The target was the bacillithiol system protein YtxJ from Salisediminibacterium halotolerans: MKMYKLIRQDDLDAMINQHSRFLLYKNSTTCPVSTEAFEEVRSYSEEDEALPVAYLHVQEAREASDYAANYFDVRHKSPQILLVENGSCSWNASHWHITADAIRSVAEK

The starting binder was an antibody Fv with heavy and light variable domains: VH: DVHLQESGPGLVKPSQSLSLTCYVTGYSITSGYEWTWIRQFPGNKLEWMGYIDHEGRTEYNPSLKNRISITRDTSKNQFFLKLNSVTAEDTASYYCAAEGRENKIYGSYWGQGTTLTVSS VL: QIVLTQSPAIMSASPGEKVTLTCSASSTVNANFVYWYQQKPGSSPKLWIYSASKLASGVPARFSGSGSGTSYSLTISSLEAEDGASYFCHQYDQGIATFGGGTKLEIK

The two are predicted to dock like this:
Amino acid sequence: MKMYKLIRQDDLDAMINQHSRFLLYKNSTTCPVSTEAFEEVRSYSEEDEALPVAYLHVQEAREASDYAANYFDVRHKSPQILLVENGSCSWNASHWHITADAIRSVAEK
Amino acid sequence: DVHLQESGPGLVKPSQSLSLTCYVTGYSITSGYEWTWIRQFPGNKLEWMGYIDHEGRTEYNPSLKNRISITRDTSKNQFFLKLNSVTAEDTASYYCAAEGRENKIYGSYWGQGTTLTVSS
Amino acid sequence: QIVLTQSPAIMSASPGEKVTLTCSASSTVNANFVYWYQQKPGSSPKLWIYSASKLASGVPARFSGSGSGTSYSLTISSLEAEDGASYFCHQYDQGIATFGGGTKLEIK
């Protein structure tokens, strides 16, 4: 299983505790930019060496989304993806920058 | 396709604020892209200033963040630059741009630029 | 902030020559977010290369881009008179964009 849906803050805490490296994707369900970005994220998640991918829909997980922005000290954007390493954000991208190629590039390091 | 045109006063006195407008046609500023300001100094150096995105969120160059404000009016399909406390070093050509990817194709669309001079 | 250094600031070459322009980053950047712009006098910059190596629409095949990590280049395989312009490298990794100082390519 390559993608984990987050709804609450506790779901994010569980990901941080269970995985030393994973991706957190924040999706907006109301815009075309997020539709293209989500396709890229799903494509990445299907690769053989993909990191675990957690995702949330901002419209249904606003508290978890705000908690993530605070915890990682990364201003919220949507769509947005963060690389989480040992409980800290080491890389992030937003909007049109979210591509499978860009994610793979940072995940392989 | 998307078209951008800058407009501004041409001349601003030191310590005042500069204000620029970007007129956007052919694409709604709420549909996508990062709506960006870039300036080019005498001597041709380019500086990315910041953007306002399709949801109205901003990102600023850290060197400017205490002086810069980027806003928009979605009903007019326009976005704006305000830079406070200007000095002669803010004399530049100012460009607005749309940056983003649509249907897997990256696009970067610039206005023609407008020169702003800061002079006593 | 990542500093992009382009050397030399001015380069002269004749039609038919192979030209390579370089861009050095102060730290590793994601090649997917490395770009090149061409600017002719009196005009705004135009996207020329994106993702380090992909040609923008309408860019002649004699142009190519390459690089990874901290070192990137733009190559013109056989220079044409219309290629005289300033070329800027640009990076946009992690939401803060920077430009190189540019190389002005002059045609002899």

The site centred on target H95, W96 and H97, a loop following the strand that carries W91. Around it lay a helix bearing V33 and the acidic E36 and E40, a loop with the basic R75 and K77, and a helix containing D101 and A102. The heavy chain covered target H95, the acidic helix and the basic loop, while the light chain covered target W91, H97, D101 and A102. Both touched W96.

All structures and binding effects described here were inferred by computation, not observed in experiments. Binder residues are labelled heavy or light and numbered sequentially along each chain.

## Variant 1: light K54N/Y92K

With light K54N/Y92K, predicted binding was weaker than for the starting design, the first reference. Light Y92 had rested against target W96 and H97, whereas lysine reached only H97. Light N54 also gave up a faint contact with target D101. Losing an aromatic ring beside the central loop may have mattered, but the two effects were not separated.

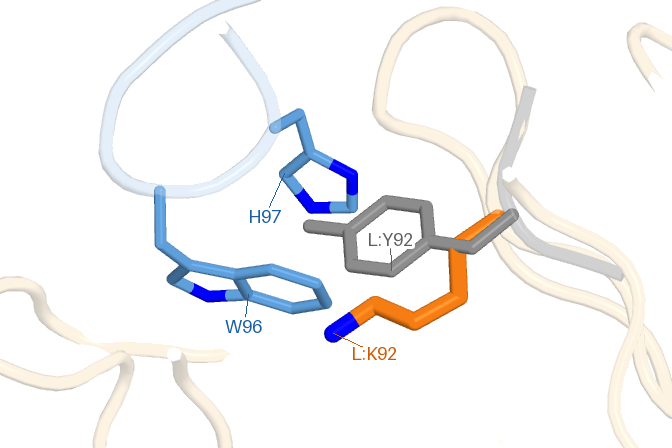
Light Y92K beside target W96 and H97, with the old side chain in gray, the new one in orange and target residues in blue. Each close-up shows one of several predicted models, with close polar atoms joined by dashes; the text follows the consensus of the predictions, so the two can differ.

## Variant 2: heavy G100Q

Heavy G100Q came out far behind in the prediction. This CDR-H3 glycine had only grazed target W96, yet with glutamine the binder could not be placed reliably. Glycine fits tight spaces and allows unusual backbone angles, and either property may have been needed here.

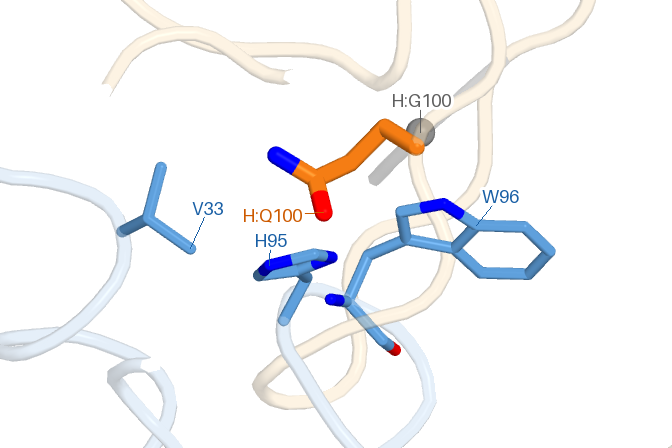
Heavy G100Q, laid onto the reference pose, near target V33, H95 and W96.

## Variant 3: light N32R

Light N32R was expected to reduce affinity sharply. The asparagine, in CDR-L1, had lain against target D101 and A102. Arginine might seem a natural partner for that aspartate, but no dependable binding arrangement emerged. Perhaps so long a side chain did not fit this close to the helix.

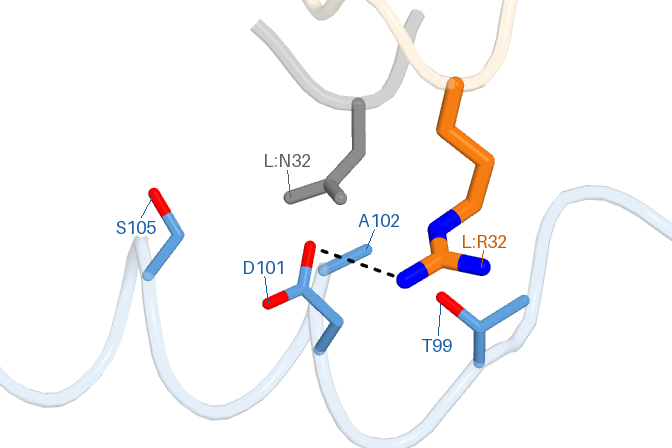
Light N32R with target T99, D101, A102 and S105.

## Variant 4: heavy H54D/E99Q

The pair heavy H54D/E99Q was far inferior by the score. In the reference, heavy H54 covered target C31 and V33, and heavy E99 made a backbone hydrogen bond to target W96. The new complex was too uncertain to read contacts from. Putting a charge against a nonpolar patch is a plausible cost, though neither substitution was tested alone.

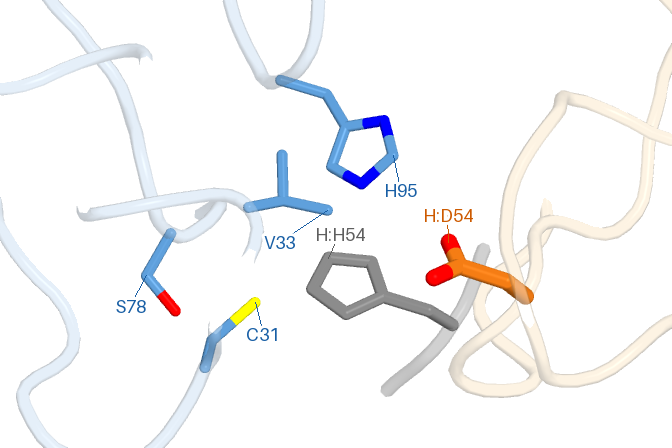
Heavy H54D among target C31, V33, S78 and H95.

## Variant 5: heavy Y106I

Heavy Y106I came out ahead in the prediction and became the reference. Like the tyrosine before it, this CDR-H3 isoleucine sat against target W96, while elsewhere heavy R101 lost its salt bridge to target E40. A compact hydrophobic side chain may have suited the tryptophan better, but the contacts alone did not explain the gain.

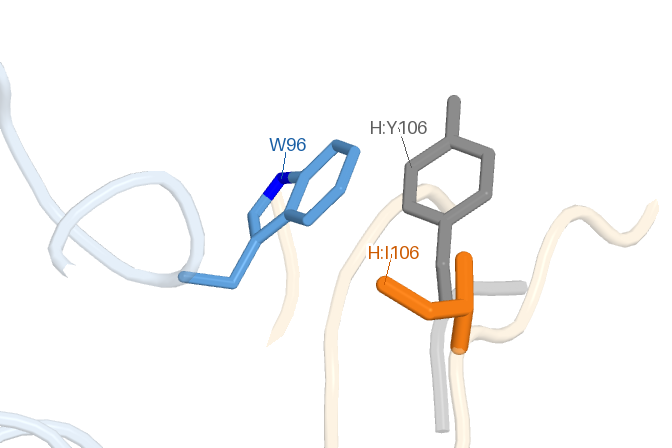
Heavy Y106I next to target W96.

## Variant 6: heavy G32K/R101Y

Predicted binding was much weaker with heavy G32K/R101Y. Heavy R101 had formed a salt bridge with target E36, leaned on W96 and hydrogen bonded to the backbone of W96 and I98. Heavy G32 had just brushed target V33. The variant found no reliable placement, possibly because tyrosine cannot reproduce arginine's charge and hydrogen bonding, or because the added lysine crowded the helix.

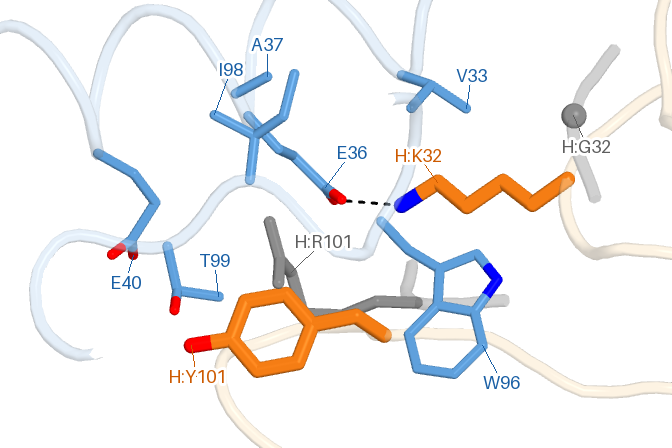
Heavy G32K/R101Y with target V33, E36, A37, E40, W96, I98 and T99.

## Variant 7: heavy E55Q/G100A

Heavy E55Q/G100A fell far behind the reference in the prediction. Heavy E55 had hydrogen bonded to target S78, which glutamine could in principle also do, but the modelled complex was too doubtful to tell. Together with heavy G100Q, the result suggested that the glycine position had little tolerance for a side chain, although heavy E55Q may have contributed.

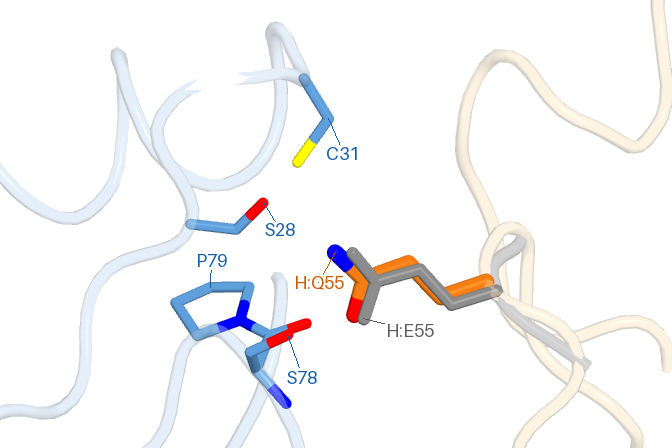
Heavy E55Q, laid onto the reference pose, near target S28, C31, S78 and P79.

## Variant 8: heavy R101W and light N32T

Combining heavy R101W with light N32T was expected to reduce affinity greatly. No trustworthy pose remained to show the new contacts. Tryptophan could not replace arginine's salt bridge to target E36, and the branched threonine may have fitted poorly where asparagine had met target D101 and A102. Either could have been responsible.

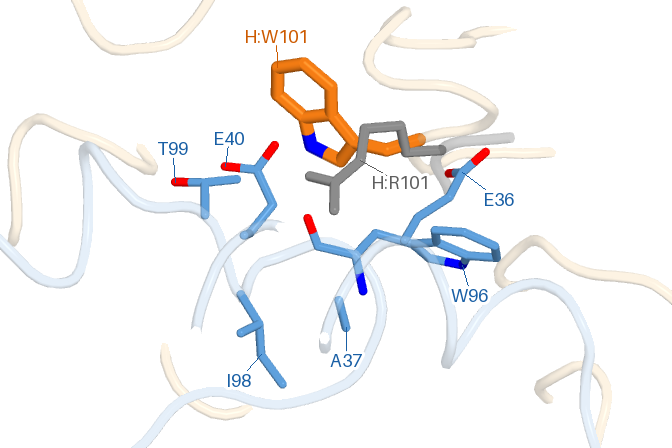
Heavy R101W with target E36, A37, E40, W96, I98 and T99.

## Variant 9: light Y92N

Light Y92N was inferior by the score. The asparagine kept the tyrosine's contact with target H97 and even added a hydrogen bond to it. That bond apparently did not make up for the ring, which may have filled the space better or supported the shape of CDR-L3.

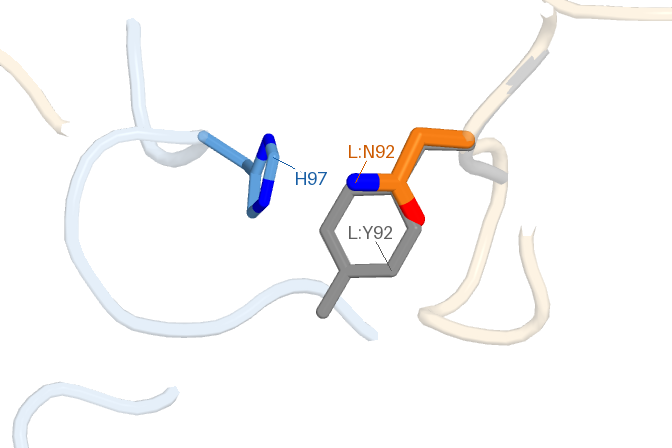
Light Y92N beside target H97.

## Variant 10: heavy S31R/R57N

Predicted binding was stronger with heavy S31R/R57N, and both substitutions joined heavy Y106I in the reference. Heavy R31 only skimmed target P32 and V33, as serine had. Heavy N57 stayed against target K77 but no longer touched H76. Its neighbour, heavy T58, gained a hydrogen bond to target R75, while heavy E99 lost its backbone bond to target W96.

Removing a positive charge beside the target's basic loop may have eased repulsion, though the gain could be assigned only to the pair.

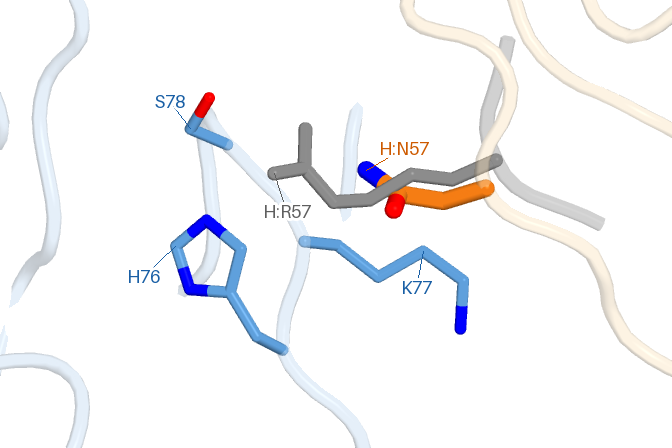
Heavy R57N alongside target H76, K77 and S78.

## Variant 11: light D93H

Light D93H was expected to enhance affinity and was carried forward too. The aspartate had hydrogen bonded to target W91, whereas histidine made no lasting target contact. The gains appeared on the other chain: heavy R31 settled against target P32, heavy E34 against target W96, and heavy E99 recovered its backbone bond to that tryptophan. The benefit may thus have been indirect, through a small change in how the Fv sat.

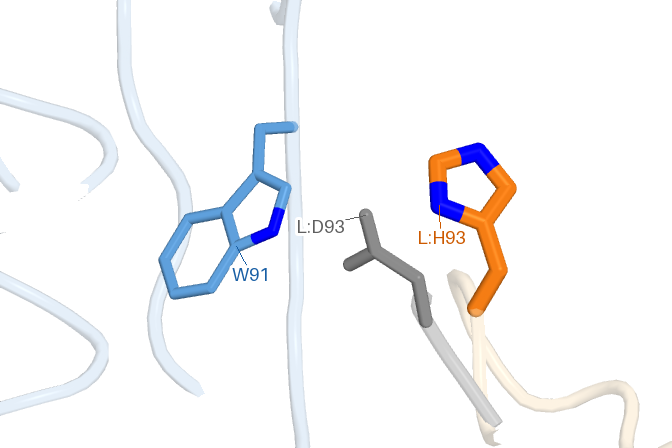
Light D93H near target W91.

## Variant 12: heavy E34L

By the score, heavy E34L was far inferior. The CDR-H1 glutamate had hydrogen bonded to target H95, W96 and H97, but leucine merely touched H95. Heavy R31, E99 and R101 also lost contacts, and new hydrogen bonds from light Y35 to target H97 and light Q94 to target N92 did not compensate. The central loop seemed to need a polar partner here, as its ring nitrogens and backbone can all take part in hydrogen bonds.

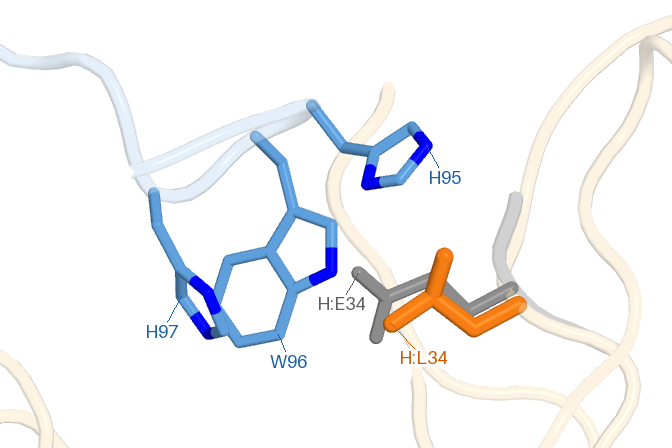
Heavy E34L facing target H95, W96 and H97.

## Variant 13: heavy H54V and light N32Q

Heavy H54V with light N32Q came out behind in the prediction. Valine scarcely reached target C31 and V33, which histidine had covered. Glutamine still lay against target D101 and A102 but lacked the hydrogen bond that light N32 by now made to the D101 backbone. Heavy R31 also slipped from target P32, and heavy E34 lost its bond to target H97. Side-chain length may have mattered at either substituted position.

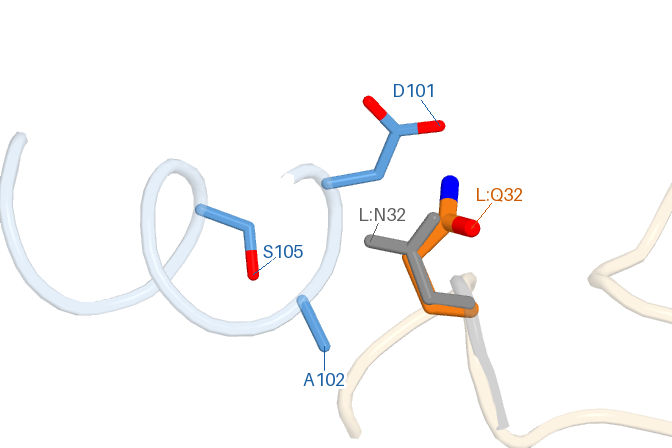
Light N32Q beside target D101, A102 and S105.

## Variant 14: heavy D53E

The conservative substitution heavy D53E made predicted binding weaker. Glutamate kept both the hydrogen bond and the packing with target H95, and heavy H54 gained a bond to the backbone of target S78. These contacts did not account for the decline, though fitting a longer side chain into CDR-H2 might have introduced strain.

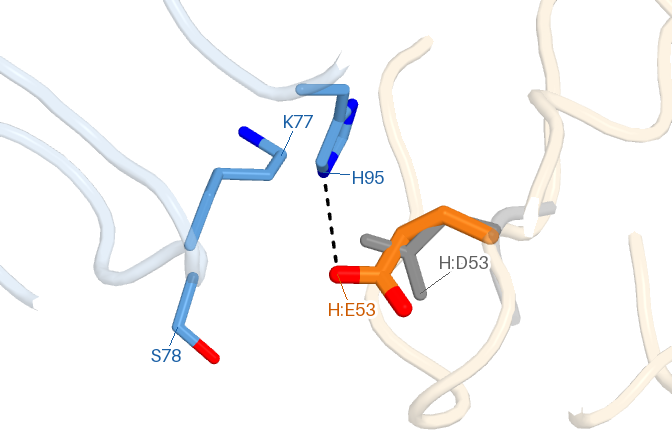
Heavy D53E with target K77, S78 and H95.

## Variant 15: heavy Y51L and light Y92H

Together, heavy Y51L and light Y92H were expected to reduce affinity substantially. Heavy Y51 had rested on target K77 and H95, and leucine held neither. Light H92 retained target H97 but lost the tyrosine's contact with A93 and its hydrogen bond to the S94 backbone. Heavy E34 also lost its bonds to target H95 and H97, and heavy R31 its packing on target P32. One or both tyrosines probably helped seat the central loop.

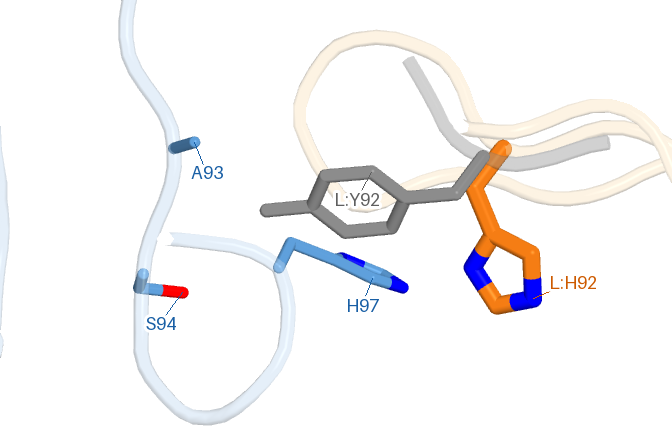
Light Y92H near target A93, S94 and H97.

## Variant 16: heavy N103T and light Q94D

Heavy N103T with light Q94D came out about level in the prediction, so the reference stayed. Threonine preserved the backbone hydrogen bond to target E36, a contact that need not depend on the side chain. Aspartate kept the bond to the target N92 backbone but gave up packing against W91 and N92. Light N30 gained a bond to the target A102 backbone, perhaps offsetting that loss.

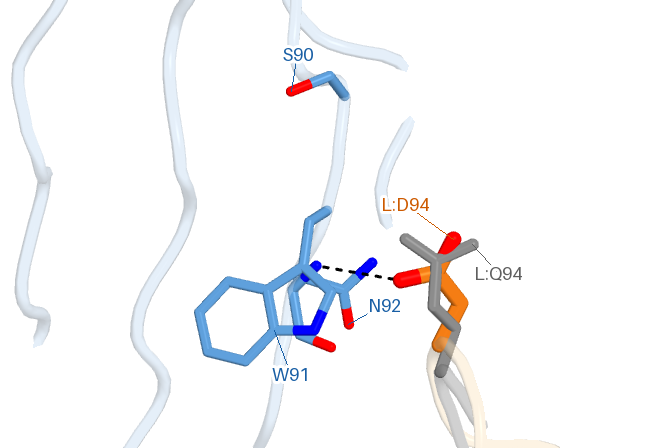
Light Q94D alongside target S90, W91 and N92.

## Variant 17: heavy E99D

Predicted binding was essentially unchanged by heavy E99D, which was not kept. The shorter acid maintained the backbone hydrogen bond to target W96 and added some packing against it. With the charge and backbone contact preserved, length seemed to matter little here.

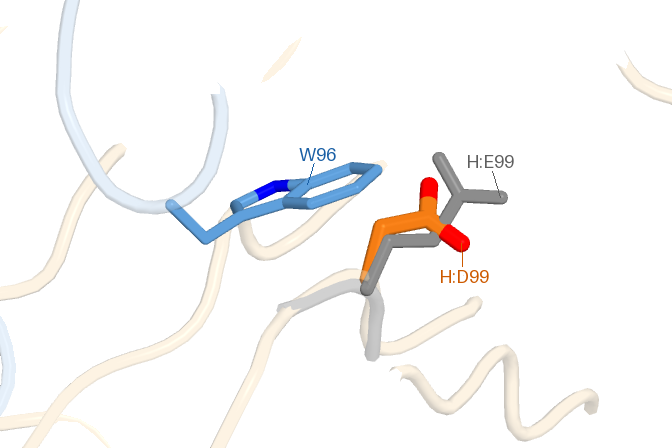
Heavy E99D next to target W96.

## The resulting design

The best design overall carried heavy S31R/R57N/Y106I and light D93H. It came out far ahead of the start in the prediction, with a confidently modelled interface.

Its sequence was: VH: DVHLQESGPGLVKPSQSLSLTCYVTGYSITRGYEWTWIRQFPGNKLEWMGYIDHEGNTEYNPSLKNRISITRDTSKNQFFLKLNSVTAEDTASYYCAAEGRENKIIGSYWGQGTTLTVSS VL: QIVLTQSPAIMSASPGEKVTLTCSASSTVNANFVYWYQQKPGSSPKLWIYSASKLASGVPARFSGSGSGTSYSLTISSLEAEDGASYFCHQYHQGIATFGGGTKLEIK

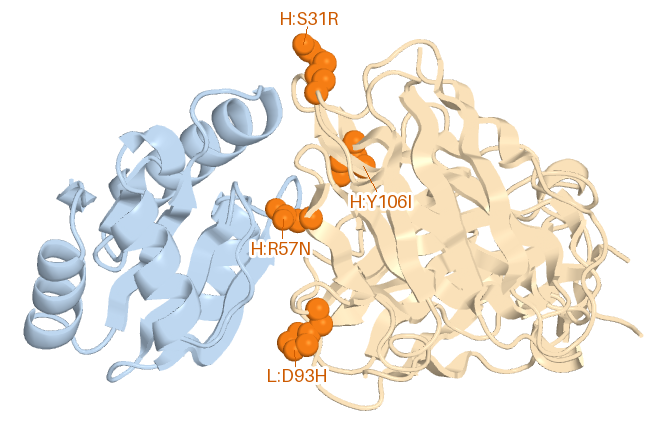
The whole final complex, with the target in pale blue, the binder in pale orange and side chains that differ from the start as orange spheres.

## What this target wants from a binder

The predictions favored a polar grip on target H95, W96 and H97, surrounded by close packing. Glutamate at heavy 34 and the shorter aspartate at heavy 53 supplied hydrogen bonds. Tyrosines at heavy 51 and light 92 flanked the loop, and every variant replacing either fell behind. At heavy 106, isoleucine was preferred to tyrosine against target W96.

Farther out, the favored design matched the target's charges, with heavy R101 at target E36, heavy E59 at target R75 and K77, and light K54 at target D101. It kept heavy H54 over target C31 and V33, and the small amide of light N32 against target D101 and A102. Neutral heavy N57 beside the basic loop was favored together with heavy R31. Much of this evidence came from paired substitutions, and heavy E59 was never varied.

The predictions argued against replacing glycine at heavy 100, putting leucine at heavy 34, or lengthening heavy 53 or light 32. Aromatics at heavy 101 also fared poorly, though only tested in pairs. Heavy 99, heavy 103 and light 94 tolerated some modest changes. An extra hydrogen bond was no guarantee of stronger predicted binding: light Y92N gained one and fell behind, while light D93H gave up its own and came out ahead.